# A nanobody against a bacterial plasmid stabilization protein

The surface this nanobody covers centres on one strand of its target, a bacterial plasmid stabilization system protein. The strand mixes charged and hydrophobic side chains, and the footprint spreads from it onto neighbouring strands and loops. All structures and outcomes here come from computational prediction, so real binding may differ.

Target sequence: MKYQVKPIKPRLSEYLNRYNLFEKWEKAKNFLANDLSHPSLNFEKIILKSTVFYSFRIDKKYRGICVLNKGRMEIILFTNHYK

Starting nanobody: QVQLQESGGGLVQTGGSLRLSCKASGRTEAINRMAWSRQAPGKQREFVASIRVFAPRAYYSGSVKGRFTVSRDNAKETVYLQMNDLKPEDSAVYYCAATIRYFELLRFTEIDYWGRGTQVTVSS

Here is the predicted structure of the unmutated complex.
């Protein structure tokens, strides 16, 4: 499965900069574009406000949340939720 | 919101094979992963195998690795457990589970839904 990852919005870039996550994001983005099944991503379905979204790992503490639509992926949020 | 029905249990000889099925219904589009656990009399329920629904990847307990195979048929919303080289210690009630993972209030939580179980008995 391959998806075109849309450019992230400025607020998300600011988040990555604030927590020094750009290198880890670039690595995750490469896996998202080429191999959603890569173990380091832990790509999985989640429910947000009764709708199916997806989460993926950036590192041990940080995840991204995204939506998939017709071969495209939009990142909507980064979070450092414990667990 | 998710209902699970196991089938395929029964009596089998040591060294034999058995295939369990678990059909999911209800809000199946939200299922993140499906799993098998088992419980023998007087023992705690233990993990057997699981499979992720998206980009499938299987995981096994050490006691069954190499003998059991978990798989999923997305079109039928069904997960299977192929059990080969069965041993008396594999005798148990086998339970199917489905997990939905939520993200709310900046937190991840999980809810597991369980089937009623199917008995597997391995005779010597």
């Amino acid at each position: 499965m391959k998806y075109q990852v849309k450019p992230i919005k400025p607020r998300l870039s600011e988040y990555l900069n604030r927590y020094n996550l750009f290198e880890k994001w670039e690595k995750a983005k490469n896996f998202l574009a080429n191999d959603l099944s890569h173990p380091s991503l832990n790509f999985e379905k989640i429910i947000l406000k009764s709708t199916v979204f997806y989460s993926f790992r950036i590192d041990k503490k940080y995840r991204g949340i995204c939506v998939l639509n017709k071969g495209r992926m939009e990142i909507i949020l980064f979070t450092n939720h414990y667990k | 919101q998710v209902q699970l029905q196991e089938s395929g249990g029964g009596l089998v000889q040591t060294g034999g094979s058995l295939r369990l099925s678990c059909k999911a219904s209800g809000r199946t589009e939200a299922i993140n992963r499906m799993a098998w656990s088992r419980q023998a009399p007087g023992k705690q329920r233990e993990f057997v195998a699981s499979i992720r629904v998206f980009a499938p990847r299987a995981y096994y307990s050490g006691s069954v690795k190499g003998r059991f195979t978990v798989s999923r048929d997305n079109a039928k919303e069904t997960v299977y457990l192929q059990m080969n080289d069965l041993k008396p210690e594999d005798s148990a009630v086998y339970y199917c589970a489905a997990t939905i993972r939520y993200f709310e209030l900046l937190r991840f939580t999980e809810i597991d839904y369980w089937g009623r179980g199917t008995q597997v008995t391995v005779s010597s």

Residues are numbered sequentially along each chain, without an antibody numbering scheme. At the start, the binder's CDR1 lies along target K45, I47 and S50, and its CDR2 covers target L36, S37 and F43. CDR3 pairs backbone to backbone with target I47 and reaches across to I65, L77 and H81. Each mutant is one substitution in the running best, which is initially the starting nanobody.

## I31E

Relative to the running best, I31E is predicted to weaken the interaction. Binder I31, in CDR1, only grazes target K45, and the mutant has no reliable modelled pose. So slight a contact does not explain the loss; the isoleucine may help shape its own loop.

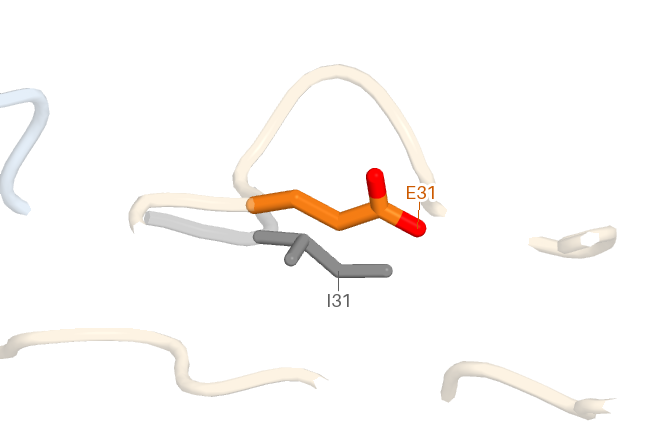
I31E, with the old side chain gray and the new one orange; target residues, blue in these close-ups, are too distant to appear here. The close-ups each come from a single predicted structure, whose polar contacts are dashed; some don't hold up in repeat predictions, and the text doesn't count them.

## R101K

With R101K in CDR3, the complex is expected to form more readily. Like the arginine, the lysine packs against target E44 and I46, forms a salt bridge with E44 and keeps the backbone pairing with I47. Both sit near the like charge of target R63. The unchanged contacts leave the gain unexplained, though the slimmer lysine may fit more easily between these charges. R101K is carried forward.

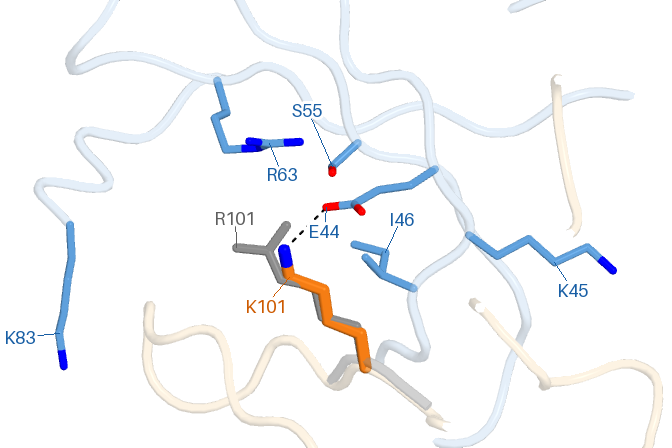
R101K among target E44, K45, I46, S55 and R63.

## Y102V

The Y102V mutant associates about as readily as the running best in the prediction. Binder Y102, in CDR3, rests against target I47, whereas valine only brushes it. The aromatic ring therefore seems dispensable when a small hydrophobic group takes its place. With no gain, tyrosine stays.

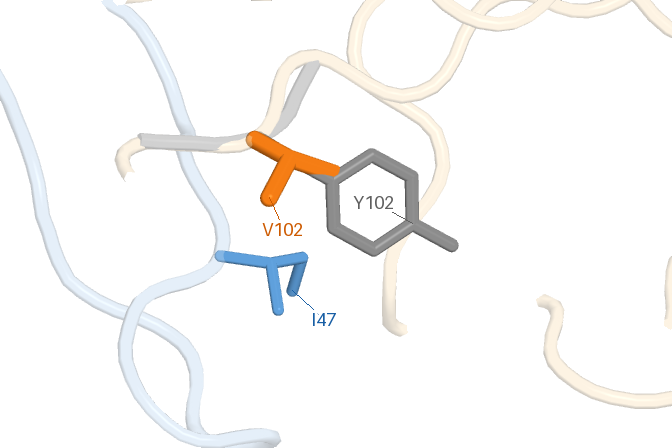
Y102V beside target I47.

## E29F

The E29F mutant is predicted to lose affinity. Binder E29, in CDR1, hydrogen-bonds to target K45 through its backbone, and with phenylalanine the complex cannot be placed with confidence. Phenylalanine has the same backbone groups, so the cost may come from its bulk or from losing a negative charge near the lysine.

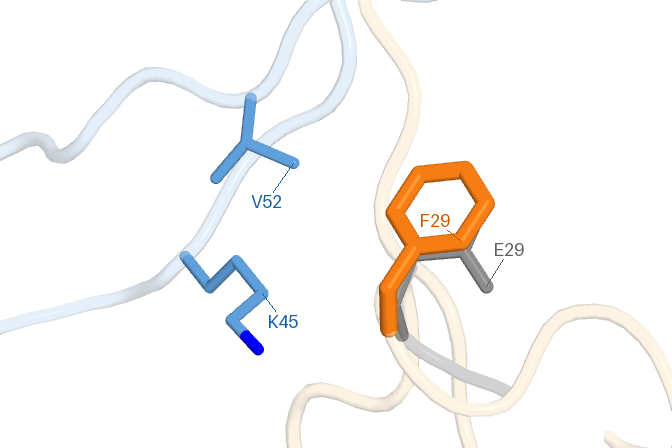
E29F with target K45 and V52.

## V53P

V53P yields an impaired binder by prediction. Binder V53, in CDR2, makes glancing contact with target K45, and proline has no consistent partner on the target. Proline also restricts the backbone and removes an amide hydrogen, which could unsettle the neighbouring binder F54, a residue lodged against target L36, F43, Y54 and L68.

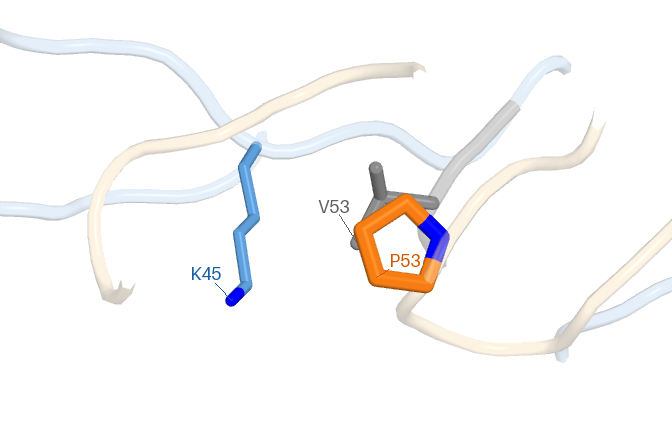
V53P near target K45.

## F103L

Predicted binding worsens with F103L. Binder F103, in CDR3, lies against target I46, I65, L77 and T79 while its backbone pairs with I47. Leucine keeps that pairing and the contacts with I46 and I65, and it picks up L48, but it no longer reaches L77 or T79. A new salt bridge between binder R52 and target E44 does not make up the difference. This largely hydrophobic patch appears to need the reach of the ring.

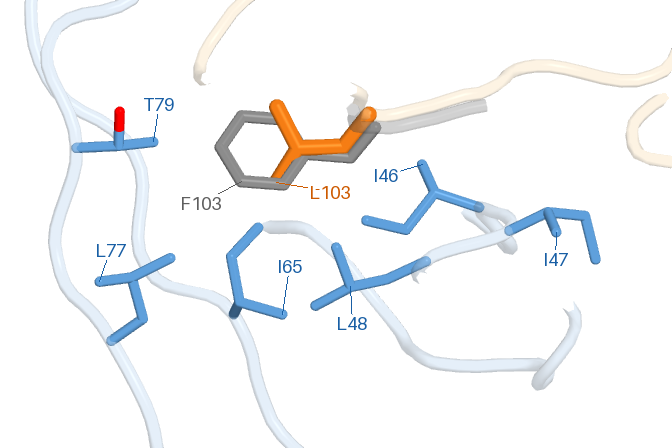
F103L with target I46, I47, L48, I65, L77 and T79.

## I31R

I31R makes the computed interaction much weaker. The light touch of binder I31 on target K45 gives way to a complex with no dependable pose. Both charges now fare badly at this CDR1 position, so repulsion from K45 cannot be the whole reason. A need for a hydrophobic side chain within the loop would fit both results.

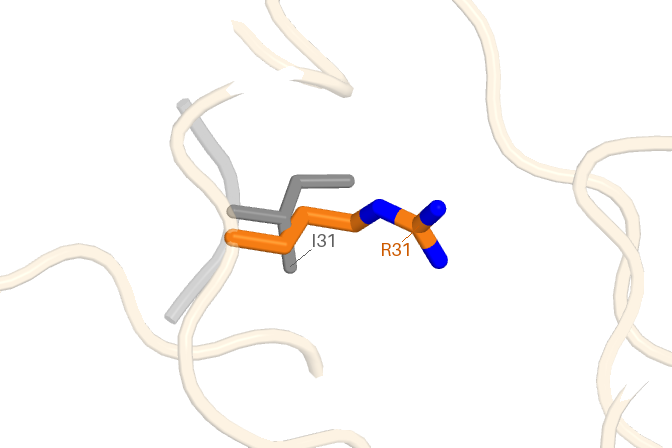
I31R, with no target residue near enough to be drawn.

## K101Y

If the binder takes K101Y, the complex is expected to form far less readily. Binder K101 supplies a salt bridge to target E44 and packs along I46, and the tyrosine mutant has no trustworthy pose. Arginine and lysine both offer a positive charge on a flexible chain, which suggests that a rigid, neutral ring is a poor match for this site.

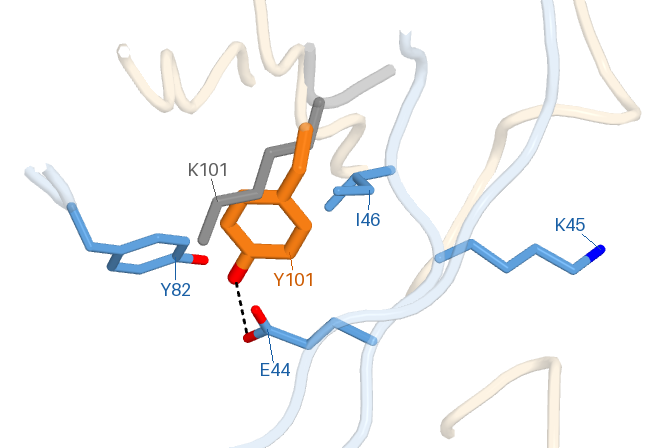
K101Y with target E44, K45, I46 and Y82.

## E29Y

The E29Y mutant is modelled as associating far less readily than the running best. Binder E29 holds target K45 by a backbone hydrogen bond, but with tyrosine, as with phenylalanine, the pose is uncertain. Adding a hydroxyl offers no rescue. Aromatic bulk and loss of the acid both remain possible causes.

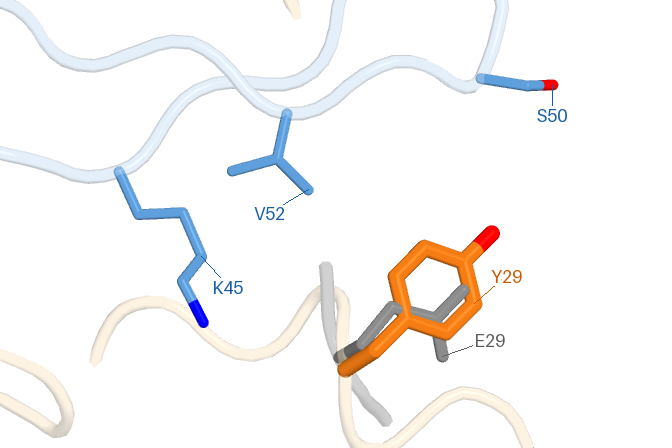
E29Y with target K45, S50 and V52.

## Y102T

Y102T is predicted to cost a great deal of affinity. Binder Y102 packs against target I47, and the threonine mutant has no convincing placement. The comparison with the tolerated valine is useful, because threonine has nearly the same shape with a hydroxyl in place of a methyl. Polarity next to I47 is thus a likelier problem than size.

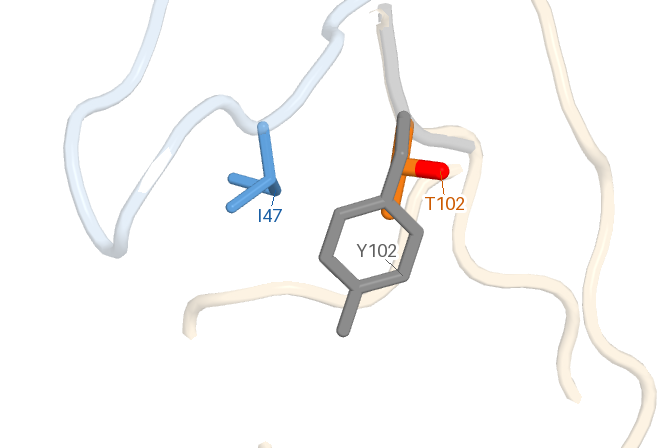
Y102T beside target I47.

## F103D

F103D gives a severely impaired binder in the prediction. The phenylalanine covers target I46, I65, L77 and T79, while aspartate leaves the binding mode unresolved. A short, charged side chain would leave this patch unfilled and be costly to strip of water, which probably explains a penalty greater than leucine's.

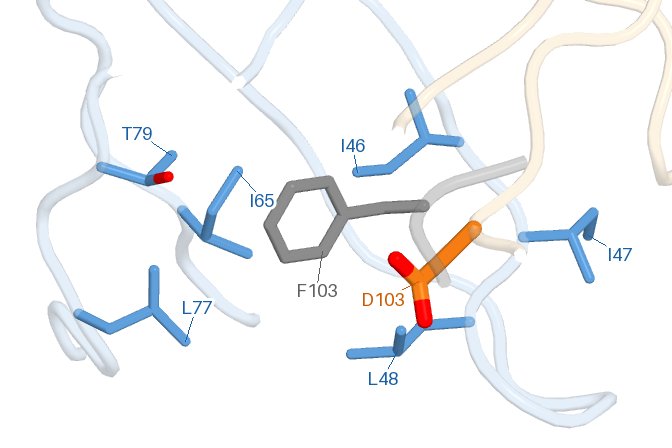
F103D with target I46, I47, L48, I65, L77 and T79.

## F103H

Computed binding also worsens sharply with F103H. Histidine puts a ring where binder F103 meets target I46, I65, L77 and T79, yet no reliable pose emerges. Its ring is smaller and polar, so aromatic character alone seems insufficient. Together, the substitutions here point to a need for both size and hydrophobicity.

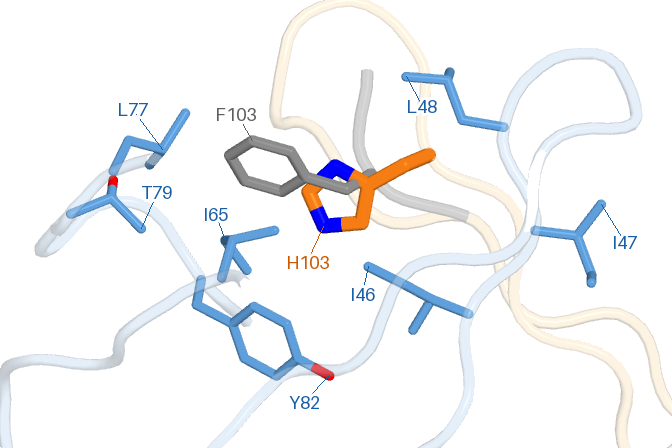
F103H with target I46, I47, L48, I65, L77, T79 and Y82.

## I100L

I100L leaves the predicted interaction about as strong as in the running best. Binder I100, in CDR3, just reaches target I47, and leucine packs against it more fully. Elsewhere, binder R57 loses contact with target P39. The changes may offset each other, or neither may matter much. Isoleucine is retained.

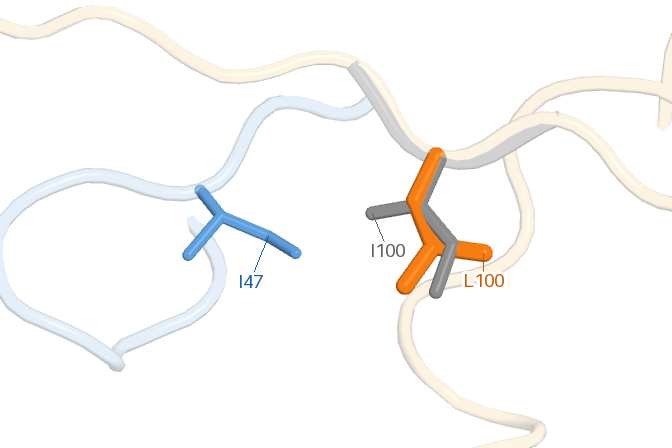
I100L beside target I47.

## A55P

With A55P, the complex is expected to form much more readily. Binder A55, in CDR2, contacts only target S37, whereas proline also packs against L36 and F43. Its compact ring plausibly fits this hydrophobic spot while stiffening the loop. The gain comes even though binder R52 loses its hydrogen bond to the target F43 backbone and binder R57 leaves target P39. A55P joins R101K in the running best.

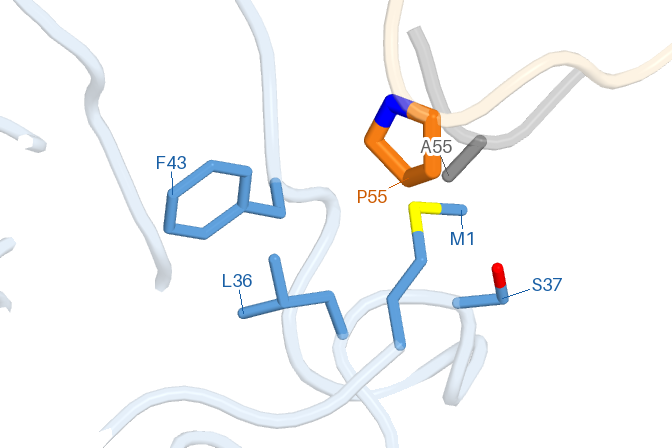
A55P with target M1, L36, S37 and F43.

## N32H

The N32H mutant associates far less readily than the running best, according to the model. Binder N32, in CDR1, at this stage hydrogen-bonds to target E44 and to the backbone of K45. Histidine touches both residues but makes neither bond. The small amide appears to have the length and geometry for these polar partners, and simple packing is no substitute.

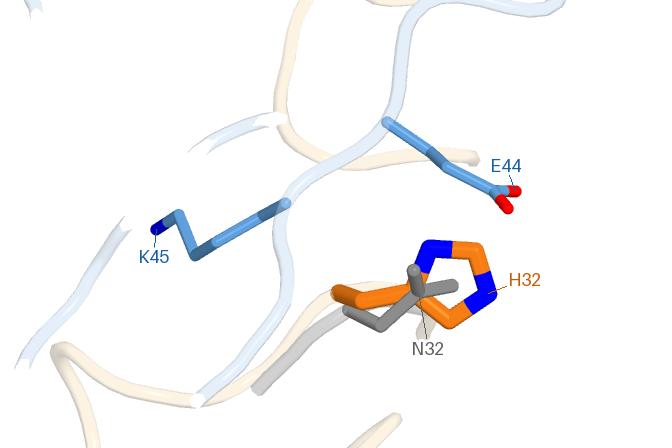
N32H with target E44 and K45.

## Y102D

Y102D is predicted to lower affinity steeply. Aspartate still contacts target I47, as tyrosine does, but the CDR3 contacts around it change. Binder F103 leaves target I65 and L77 for L48, binder L106 meets target H81, and binder F108 meets target Y82. Binder K101 also moves away from target R63. As with threonine, a polar group beside I47 seems unwelcome, and here it may draw F103 off its patch.

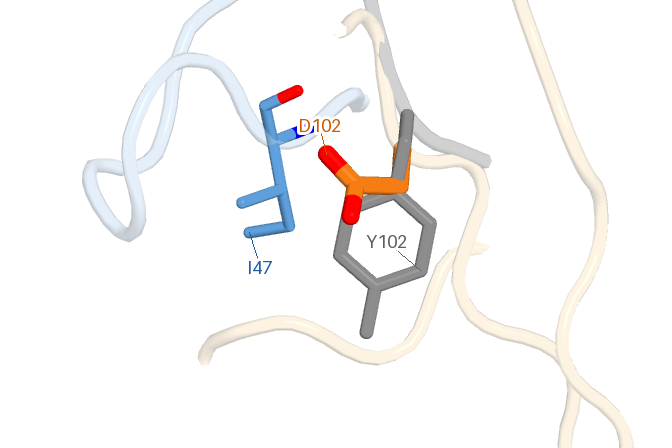
Y102D beside target I47.

## L106N

L106N produces an improved binder by prediction. Binder L106, in CDR3, scarcely meets target T79. Asparagine hydrogen-bonds to T79 and packs against target H81. This edge of the site is polar, so an amide probably finds partners that leucine cannot use. L106N is carried forward with R101K and A55P.

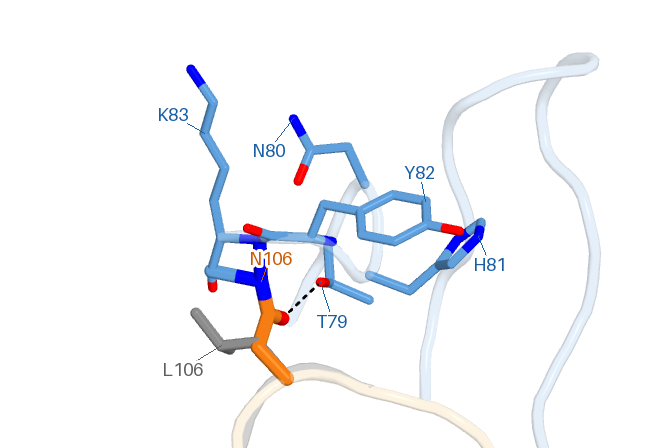
L106N with target T79, N80, H81, Y82 and K83.

## I100V

Predicted binding holds roughly steady with I100V. Isoleucine and valine at this CDR3 position both make only marginal contact with target I47. Along with the leucine result, this suggests that the exact shape of an aliphatic side chain matters little here. The running best keeps I100.

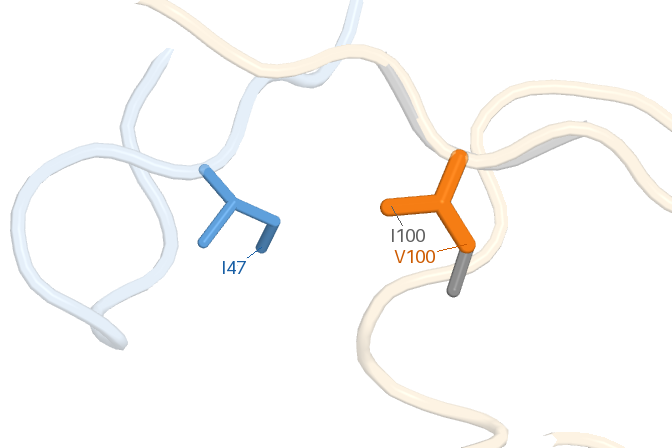
I100V beside target I47.

## P55Y

Relative to the running best, P55Y makes the modelled interaction much weaker. Tyrosine keeps the contacts that binder P55 makes with target L36 and S37 but loses F43. A new hydrogen bond from binder R52 to target N42 does not compensate. Like alanine, tyrosine misses F43 and lacks proline's backbone constraint, and either could matter. Proline stays.

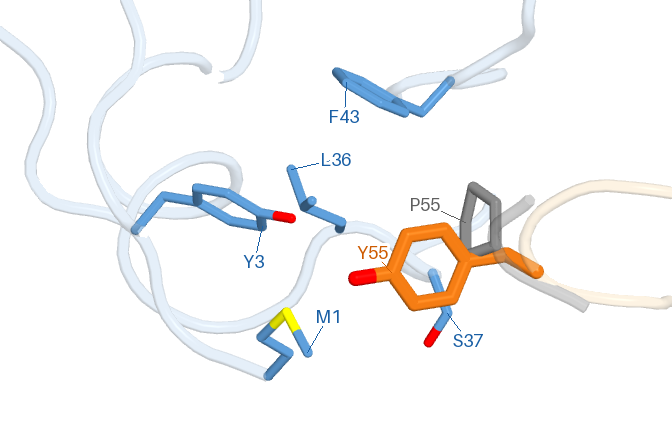
P55Y with target M1, Y3, L36, S37 and F43.

## The resulting design

The best design carries R101K, A55P and L106N. It is predicted to bind far better than the starting nanobody, and its interface is modelled with confidence.

Final nanobody: QVQLQESGGGLVQTGGSLRLSCKASGRTEAINRMAWSRQAPGKQREFVASIRVFPPRAYYSGSVKGRFTVSRDNAKETVYLQMNDLKPEDSAVYYCAATIKYFELNRFTEIDYWGRGTQVTVSS

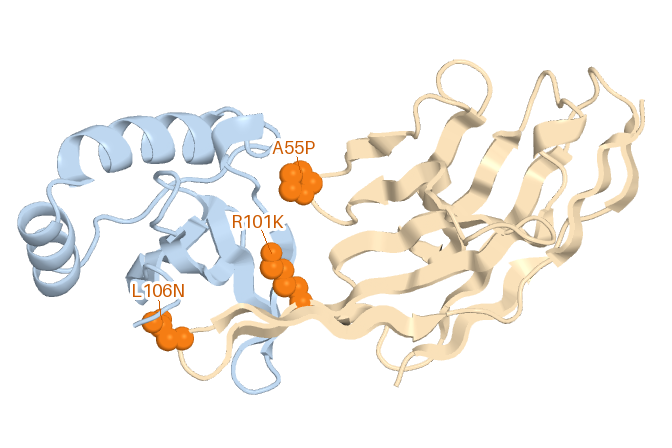
The final complex, with the target pale blue, the binder pale orange and the side chains that differ from the start as orange spheres.

## What the target wants from a binder

The predictions favor a binder that follows the target strand from E44 to I47, with backbone hydrogen bonds from binder positions 29, 101 and 103. Along that strand they favor asparagine at binder 32 for its hydrogen bonds, and a flexible positive side chain at 101 to pair with target E44, with lysine ahead of arginine. Beside target I47, binder 102 does well with tyrosine or valine, and 100 accepts isoleucine, leucine or valine.

On one flank, the predictions favor a large hydrophobic ring at binder 103 against target I65 and L77, with asparagine at 106 meeting the polar T79 and H81. On the other, they favor proline at binder 55 against target L36, S37 and F43. Binder F54 and F108 also pack broadly against the target, although neither is varied here.

The changes to avoid, by prediction, are smaller or polar residues at binder 103, threonine or aspartate at 102, and aromatic residues at 29, 32, 55 or 101. Charge at 31 and proline at 53 are also disfavored, even though the original residues there hardly touch the target. New contacts elsewhere do not rescue mutants that give up packing at 55 or 103.